# Nanobody variants against a fibronectin type-III domain

The surface this nanobody covers, on a fibronectin type-III domain-containing protein from Aculeata, is a stretch of β-strands and their adjoining loops. Aromatic and aliphatic side chains lie exposed there among glutamates and arginines.

Target sequence: MGGGGSVQMPTGKPIITSAHNTSATSIYLAWKAPSPDTIHGEFLGYRIGYKPRDKPHMEEKEVYIRNPAIDNHTIRNLQTYTQYLVSLQVFNPEGHGPATTISVMTDEGEVVPFNHPIPGIRPLT

Starting nanobody: QLQLVESGGGLVQAGGSMRLSCAASRNIDLPYMGWHRQAPGKQRELVAKIFLEYTTYADSVKGRFTISRDNTKNTVYLQMNSLKVEDTAVYYCAAISADTGQLYWGQGTQVTVSS

The two are predicted to dock like this:
Amino acid sequence: MGGGGSVQMPTGKPIITSAHNTSATSIYLAWKAPSPDTIHGEFLGYRIGYKPRDKPHMEEKEVYIRNPAIDNHTIRNLQTYTQYLVSLQVFNPEGHGPATTISVMTDEGEVVPFNHPIPGIRPLT
Amino acid sequence: QLQLVESGGGLVQAGGSMRLSCAASRNIDLPYMGWHRQAPGKQRELVAKIFLEYTTYADSVKGRFTISRDNTKNTVYLQMNSLKVEDTAVYYCAAISADTGQLYWGQGTQVTVSS
Repeated sequence: MGGGGSVQMPTGKPIITSAHNTSATSIYLAWKAPSPDTIHGEFLGYRIGYKPRDKPHMEEKEVYIRNPAIDNHTIRNLQTYTQYLVSLQVFNPEGHGPATTISVMTDEGEVVPFNHPIPGIRPLT
Repeated sequence: QLQLVESGGGLVQAGGSMRLSCAASRNIDLPYMGWHRQAPGKQRELVAKIFLEYTTYADSVKGRFTISRDNTKNTVYLQMNSLKVEDTAVYYCAAISADTGQLYWGQGTQVTVSS
């Protein structure tokens, strides 16, 4: 078409503003959209990809959020005590933009000891 | 490593039909797949692509070719109808990984349309 922007895959990344487990089997994400002029087409929404960090060869599971106004999501039905790699990207009809990737740990939803908090992501042995 | 394997090419008379298939080597959900072709002496060109529910076709094939996919077999198809001699080319399957943007190509399958 003409005009300033050509139609292409998005070039901008979302900015993750919050990422933490909300239970032993769930992770909450919140984010901001990238600049509108990096979408390069109709802004359709977001893709969230996730997989256990210790299985890097595993294919990501994915969630499509087909509403660009949504800026948060909770991923459910996750394994406990598992570090997850989580990817977030925008999409338009041409495809996905680049992903922002972070790591988040699930746990047991353990009771926090009075004298010492649970270490969080310290899984160890 | 993702591998794409095309099949279904061959010789067909003008006006005929042919269906190409492309199977991914792993059982994964590939939201972006497409077909390109390269005729002798020409540059490789997009024929059709599918991303989620969105399809795009080259003007030269609109109304004659249909891209589709079968999620149960992790396979994309190109149905080619009303074939013309100028459709003669090597047809390549392509996919783009969502997380890295990496482009994968198949080996190509020859389609020859005779008059």

All structures and outcomes here are computed predictions, plausible but untested by experiment. Numbering runs sequentially along each chain and follows no antibody scheme.

At the start, the binder's CDR1 lies by target E59, E62 and H96, CDR2 covers the patch around target F91 and P93, and CDR3 reaches target R47 and Q89. Each variant is compared with its parent, the best design up to that point.

## T56R and D99A

The predicted effect of T56R with D99A on binding is strongly favorable. In CDR2, T56 has no stable partner, whereas arginine reaches target E94 and forms a salt bridge. In CDR3, alanine removes a carboxylate that sits against the like charge of target E60. Binder Y32 loses its packing on target M9. Both replacements make electrostatic sense, though their shares cannot be separated, and both carry forward.

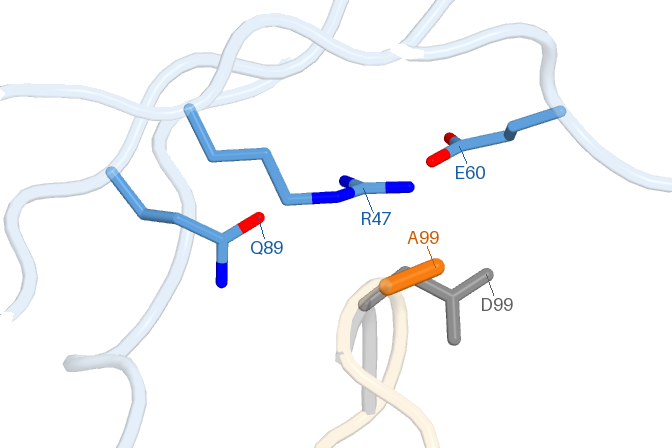
D99A beside target R47, E60 and Q89, with the old side chain gray, the new one orange and target residues blue. The close-ups each come from a single predicted structure, whose polar contacts are dashed; only those that persist from model to model count as bonds in the text.

## R26Y and A98R

Think of R26Y with A98R as a downgrade to predicted binding. Tyrosine gives up CDR1's salt bridge to target E59. In CDR3, A98 nestles against target R47 and H96 and hydrogen-bonds through its backbone to Q89. Arginine there bonds with target E62 and H96, but loses the Q89 bond and brings positive charge close to R47. Binder I28 and P31 also lose their packing. The parent stays.

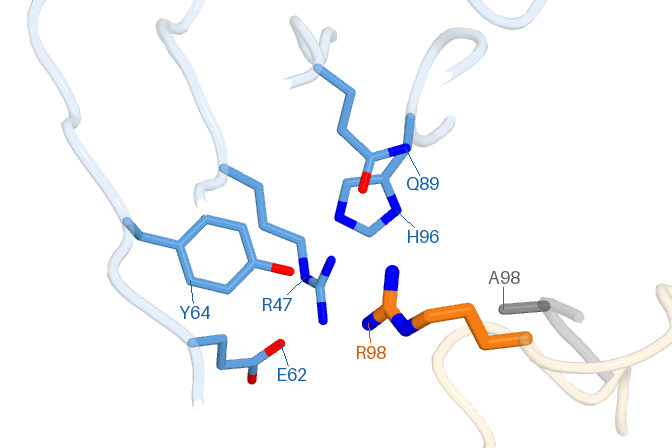
A98R among target R47, E62, Q89 and H96, with the parent superposed on the new pose.

## L30F and A98G

L30F with A98G appears to impair modelled binding severely. Neither leucine nor phenylalanine at CDR1 position 30 holds a contact with the target. Glycine, lacking alanine's methyl group, only grazes target R47 and E60, and binder R26 loses its salt bridge. Lost packing is a plausible cause, although an indirect effect of F30 is possible. Neither replacement is kept.

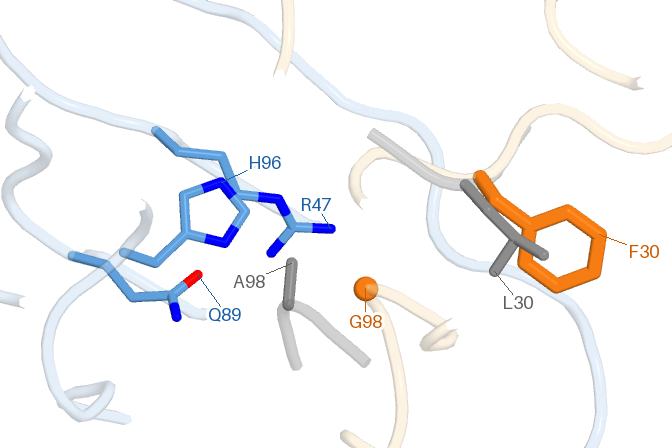
A98G and L30F with target R47, Q89 and H96.

## E53D and I96V

The computed outcome of E53D with I96V is a large loss of binding. In the parent, CDR2's E53 pairs with target R66, and CDR3's I96 rests on target M9. Each replacement removes one carbon, so insufficient reach may be the trouble, but the variant cannot be placed reliably enough to tell. The parent stands.

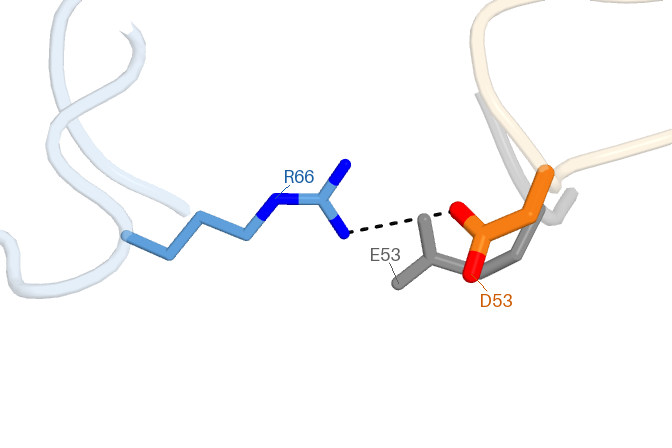
E53D next to target R66.

## D29N and A98G

The expected effect of D29N with A98G on binding is detrimental. In CDR1, asparagine exchanges a repulsion with target E62 for a hydrogen bond, and adds a backbone bond to target E59. Glycine, however, is left just brushing target R47, Q89 and H96. That loss probably outweighs anything gained in CDR1, and the pair is dropped.

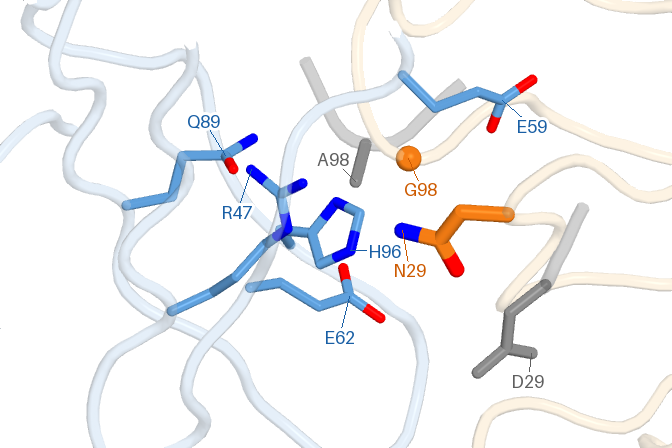
A98G and D29N with target R47, E59, E62, Q89 and H96.

## K49N and R56Q

Think of K49N with R56Q as a major downgrade to computed binding. Both CDR2 residues form salt bridges to target E94 in the parent, and K49 also bonds to its backbone. Neutral amides cannot supply those ion pairs, and the variant has no dependable pose. This suggests that E94 needs a positive partner, and the parent keeps both.

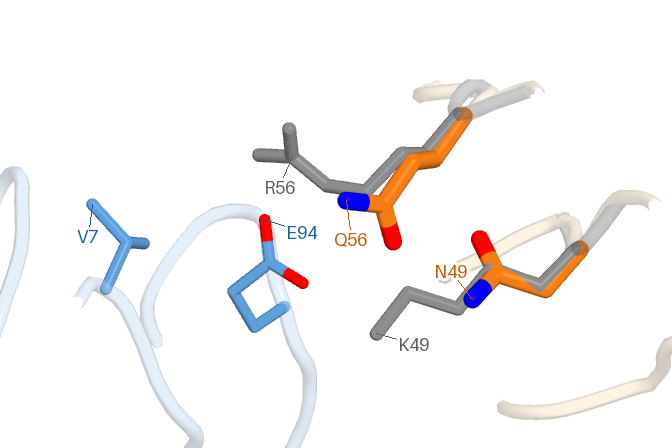
K49N and R56Q near target V7 and E94, superposed on the parent's pose.

## Y32E and F51Y

Y32E with F51Y appears to weaken predicted binding greatly. CDR1's Y32 only skims target E94, while CDR2's F51 lies against target F91 and the loop from P93 to H96. An added hydroxyl may be hard to accommodate there, but with two changes and no trustworthy pose, the cause stays uncertain. Neither goes forward.

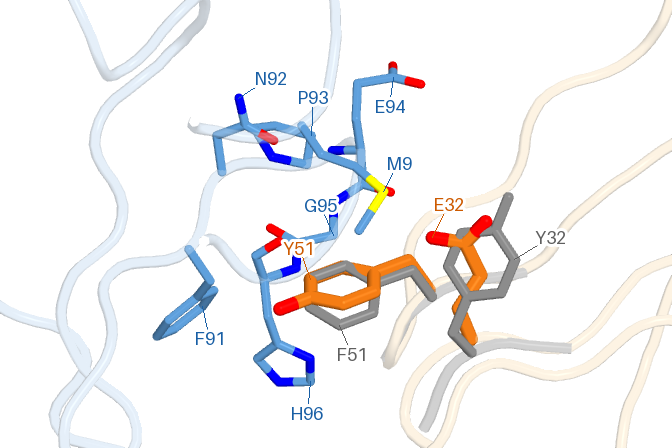
F51Y and Y32E on the parent's pose, with target M9 and F91 through H96.

## I28V and A98G

The modelled outcome of I28V with A98G is a large loss of binding. Valine preserves CDR1's packing against target E59. Glycine again leaves only glancing contact with target R47, Q89 and H96, and binder F51 slips off target P93. The contacts point more toward position 98 than 28, and the parent is retained.

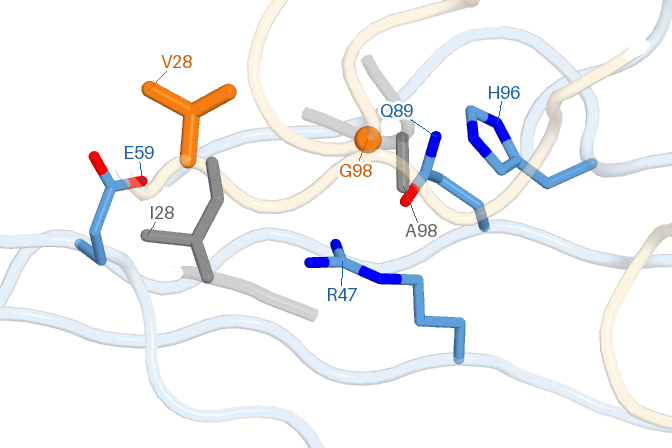
A98G and I28V with target R47, E59, Q89 and H96.

## L52Q and Y54L

The predicted effect of L52Q with Y54L on binding is severely detrimental. In the parent's CDR2, L52 sits against target Y64 and F91, and Y54 covers target L44 and P93. Making one polar and taking the ring from the other probably leaves this hydrophobic patch poorly covered. No convincing pose emerges, and the variant is set aside.

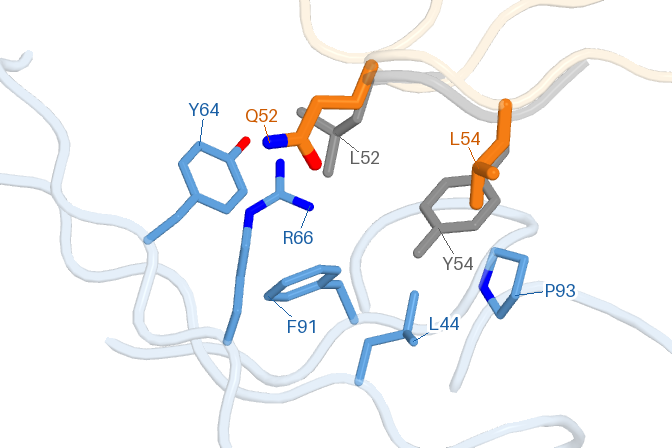
L52Q and Y54L on the parent's pose, with target L44, Y64, F91 and P93.

## D29N and L103M

Think of D29N with L103M as an upgrade to expected binding. Asparagine is about the size of aspartate but uncharged, so it can donate a hydrogen bond to target E62 where aspartate is repelled. CDR3 position 103 makes no lasting target contact as leucine or methionine. N29 offers the readier explanation, although it is not tested alone. This variant becomes the parent.

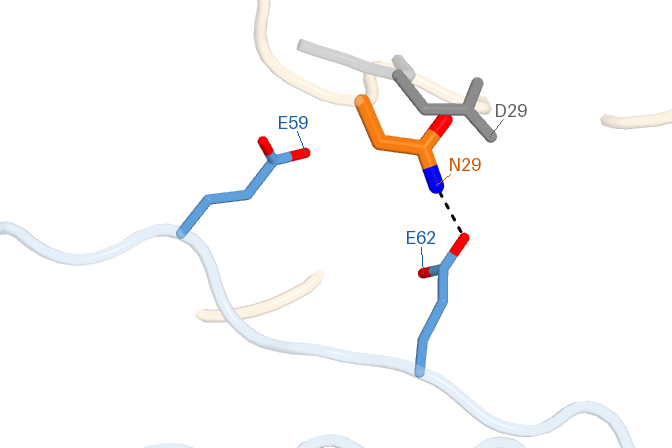
D29N beside target E59 and E62.

## P31S and L52K

P31S with L52K appears to impair computed binding sharply. CDR1's P31 leans on target H96, and serine lacks its rigid ring. Lysine at 52 brings a charge to where leucine meets target Y64 and F91, not far from target R66. The pose is unreliable, but the result fits a preference for a nonpolar residue at 52. The parent is unchanged.

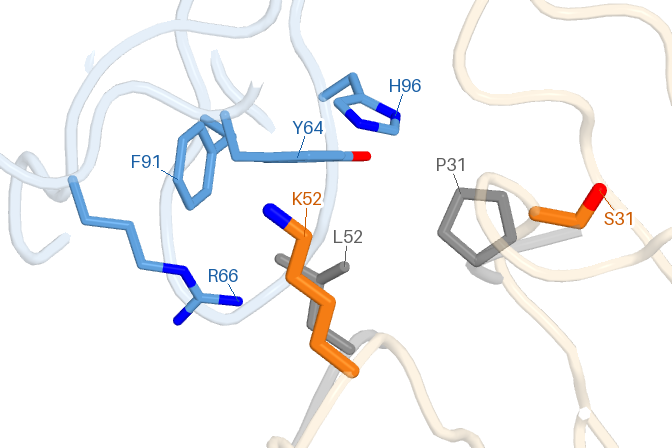
L52K and P31S on the parent's pose, with target Y64, R66, F91 and H96.

## I28N and A98Q

The predicted outcome of I28N with A98Q is a large loss of binding. Asparagine keeps the packing against target E59 and adds a hydrogen bond. Glutamine still meets target H96 but loses R47 and the backbone bond to Q89, while binder K49 no longer packs against target E94. A long side chain seems a poor fit at 98, and the pair is discarded.

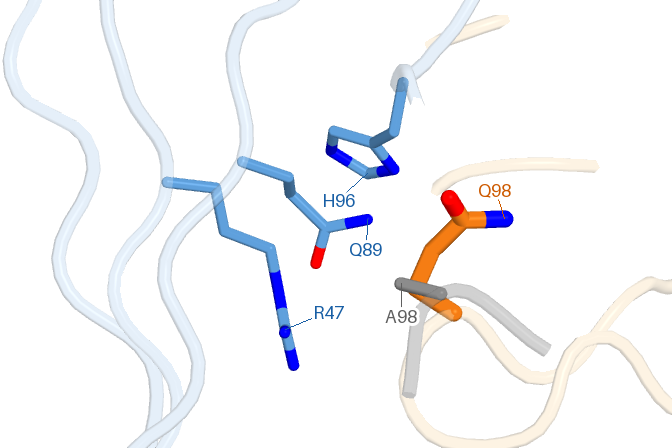
A98Q among target R47, Q89 and H96.

## Y32D and S97E

The modelled effect of Y32D with S97E on binding is favorable. Y32 grazes target M9 and E94, and aspartate is just as lightly engaged with target E94 and G95. Neither serine nor glutamate at CDR3 position 97 has a consistent partner. The contacts do not explain this gain. Both replacements enter the new parent.

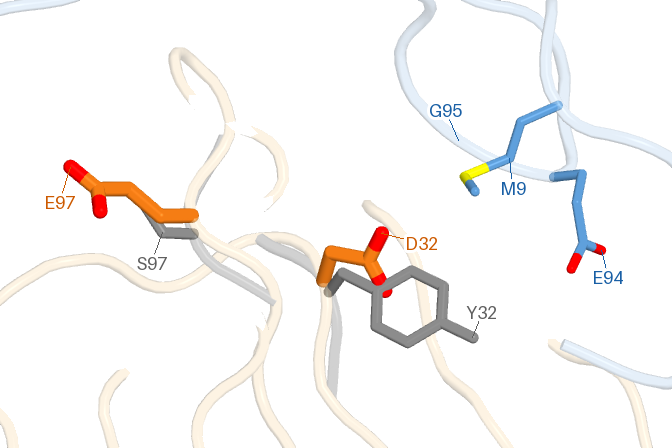
Y32D and S97E with target M9, E94 and G95.

## I28V and A98G on the new parent

Think of I28V with A98G as a downgrade to predicted binding here too. Valine again holds its place against target E59. Glycine keeps the backbone bond to target Q89 this time, yet loses the packing on R47 and H96, which suggests that the methyl group itself matters. The parent stays.

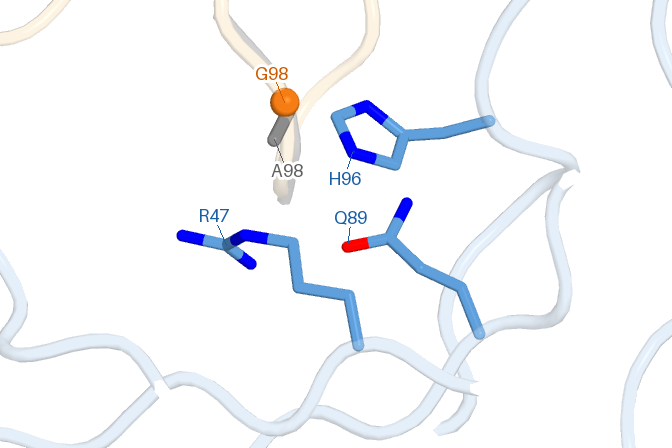
A98G beside target R47, Q89 and H96.

## E97N and A98G

E97N with A98G appears to impair modelled binding. Asparagine brushes target E59, where E97 has no stable contact. Target E59 also gains a salt bridge from binder R26 and loses its bond to the backbone of binder N29. Glycine again retains the bond to target Q89 without alanine's packing, the likelier source of the loss. Neither replacement is adopted.

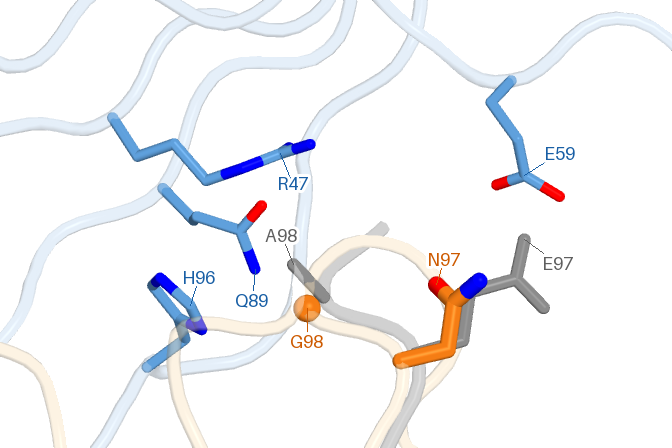
A98G and E97N with target R47, E59, Q89 and H96.

## F51K and R56H

The expected outcome of F51K with R56H is a large loss of binding. Lysine puts a flexible, charged chain in place of the ring lying against target F91 and P93 through H96. Histidine, shorter than arginine and mostly neutral, is unlikely to reproduce R56's salt bridge to target E94 or its packing on V7. Either could explain why the variant finds no reliable pose, and the parent stands.

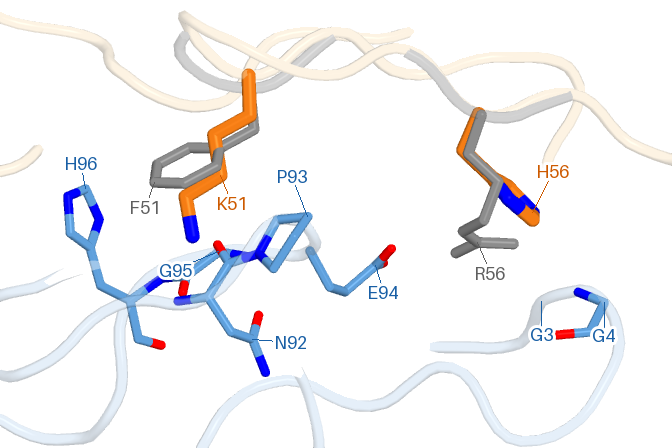
F51K and R56H on the parent's pose, with target G3, G4 and N92 through H96.

## The resulting design and what the target favors

The best design is the Y32D and S97E variant, which also carries T56R, D99A, D29N and L103M. It is predicted to bind far better than the start, with a confidently modelled interface.

Final nanobody: QLQLVESGGGLVQAGGSMRLSCAASRNINLPDMGWHRQAPGKQRELVAKIFLEYTRYADSVKGRFTISRDNTKNTVYLQMNSLKVEDTAVYYCAAIEAATGQMYWGQGTQVTVSS

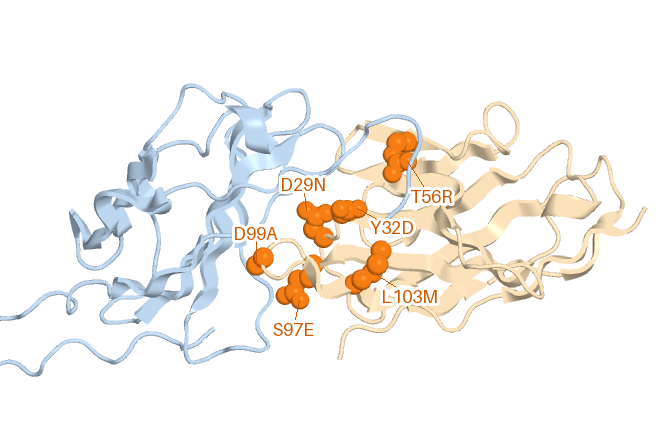
The final complex, with the target pale blue, the binder pale orange and side chains that differ from the start as orange spheres.

Because replacements come in pairs, preferences at single positions are inferences. The predictions favor a hydrophobic center in CDR2, with F51, L52 and Y54 covering the patch around target F91 and P93. Around it they favor long, complementary charges: K49 and R56 for target E94, and E53 for target R66. In CDR3 they favor alanine at 98, the only residue tried there that packs against both target R47 and H96. Along target E59, E60 and E62 they favor uncharged neighbors, namely binder I28, N29 and A99.

The changes to avoid, by these predictions, are added polarity at binder positions 51 and 52, shortened or neutralized charges in CDR2, glycine or a long side chain at 98, and carboxylates at 29 and 99, where they face the target's glutamates.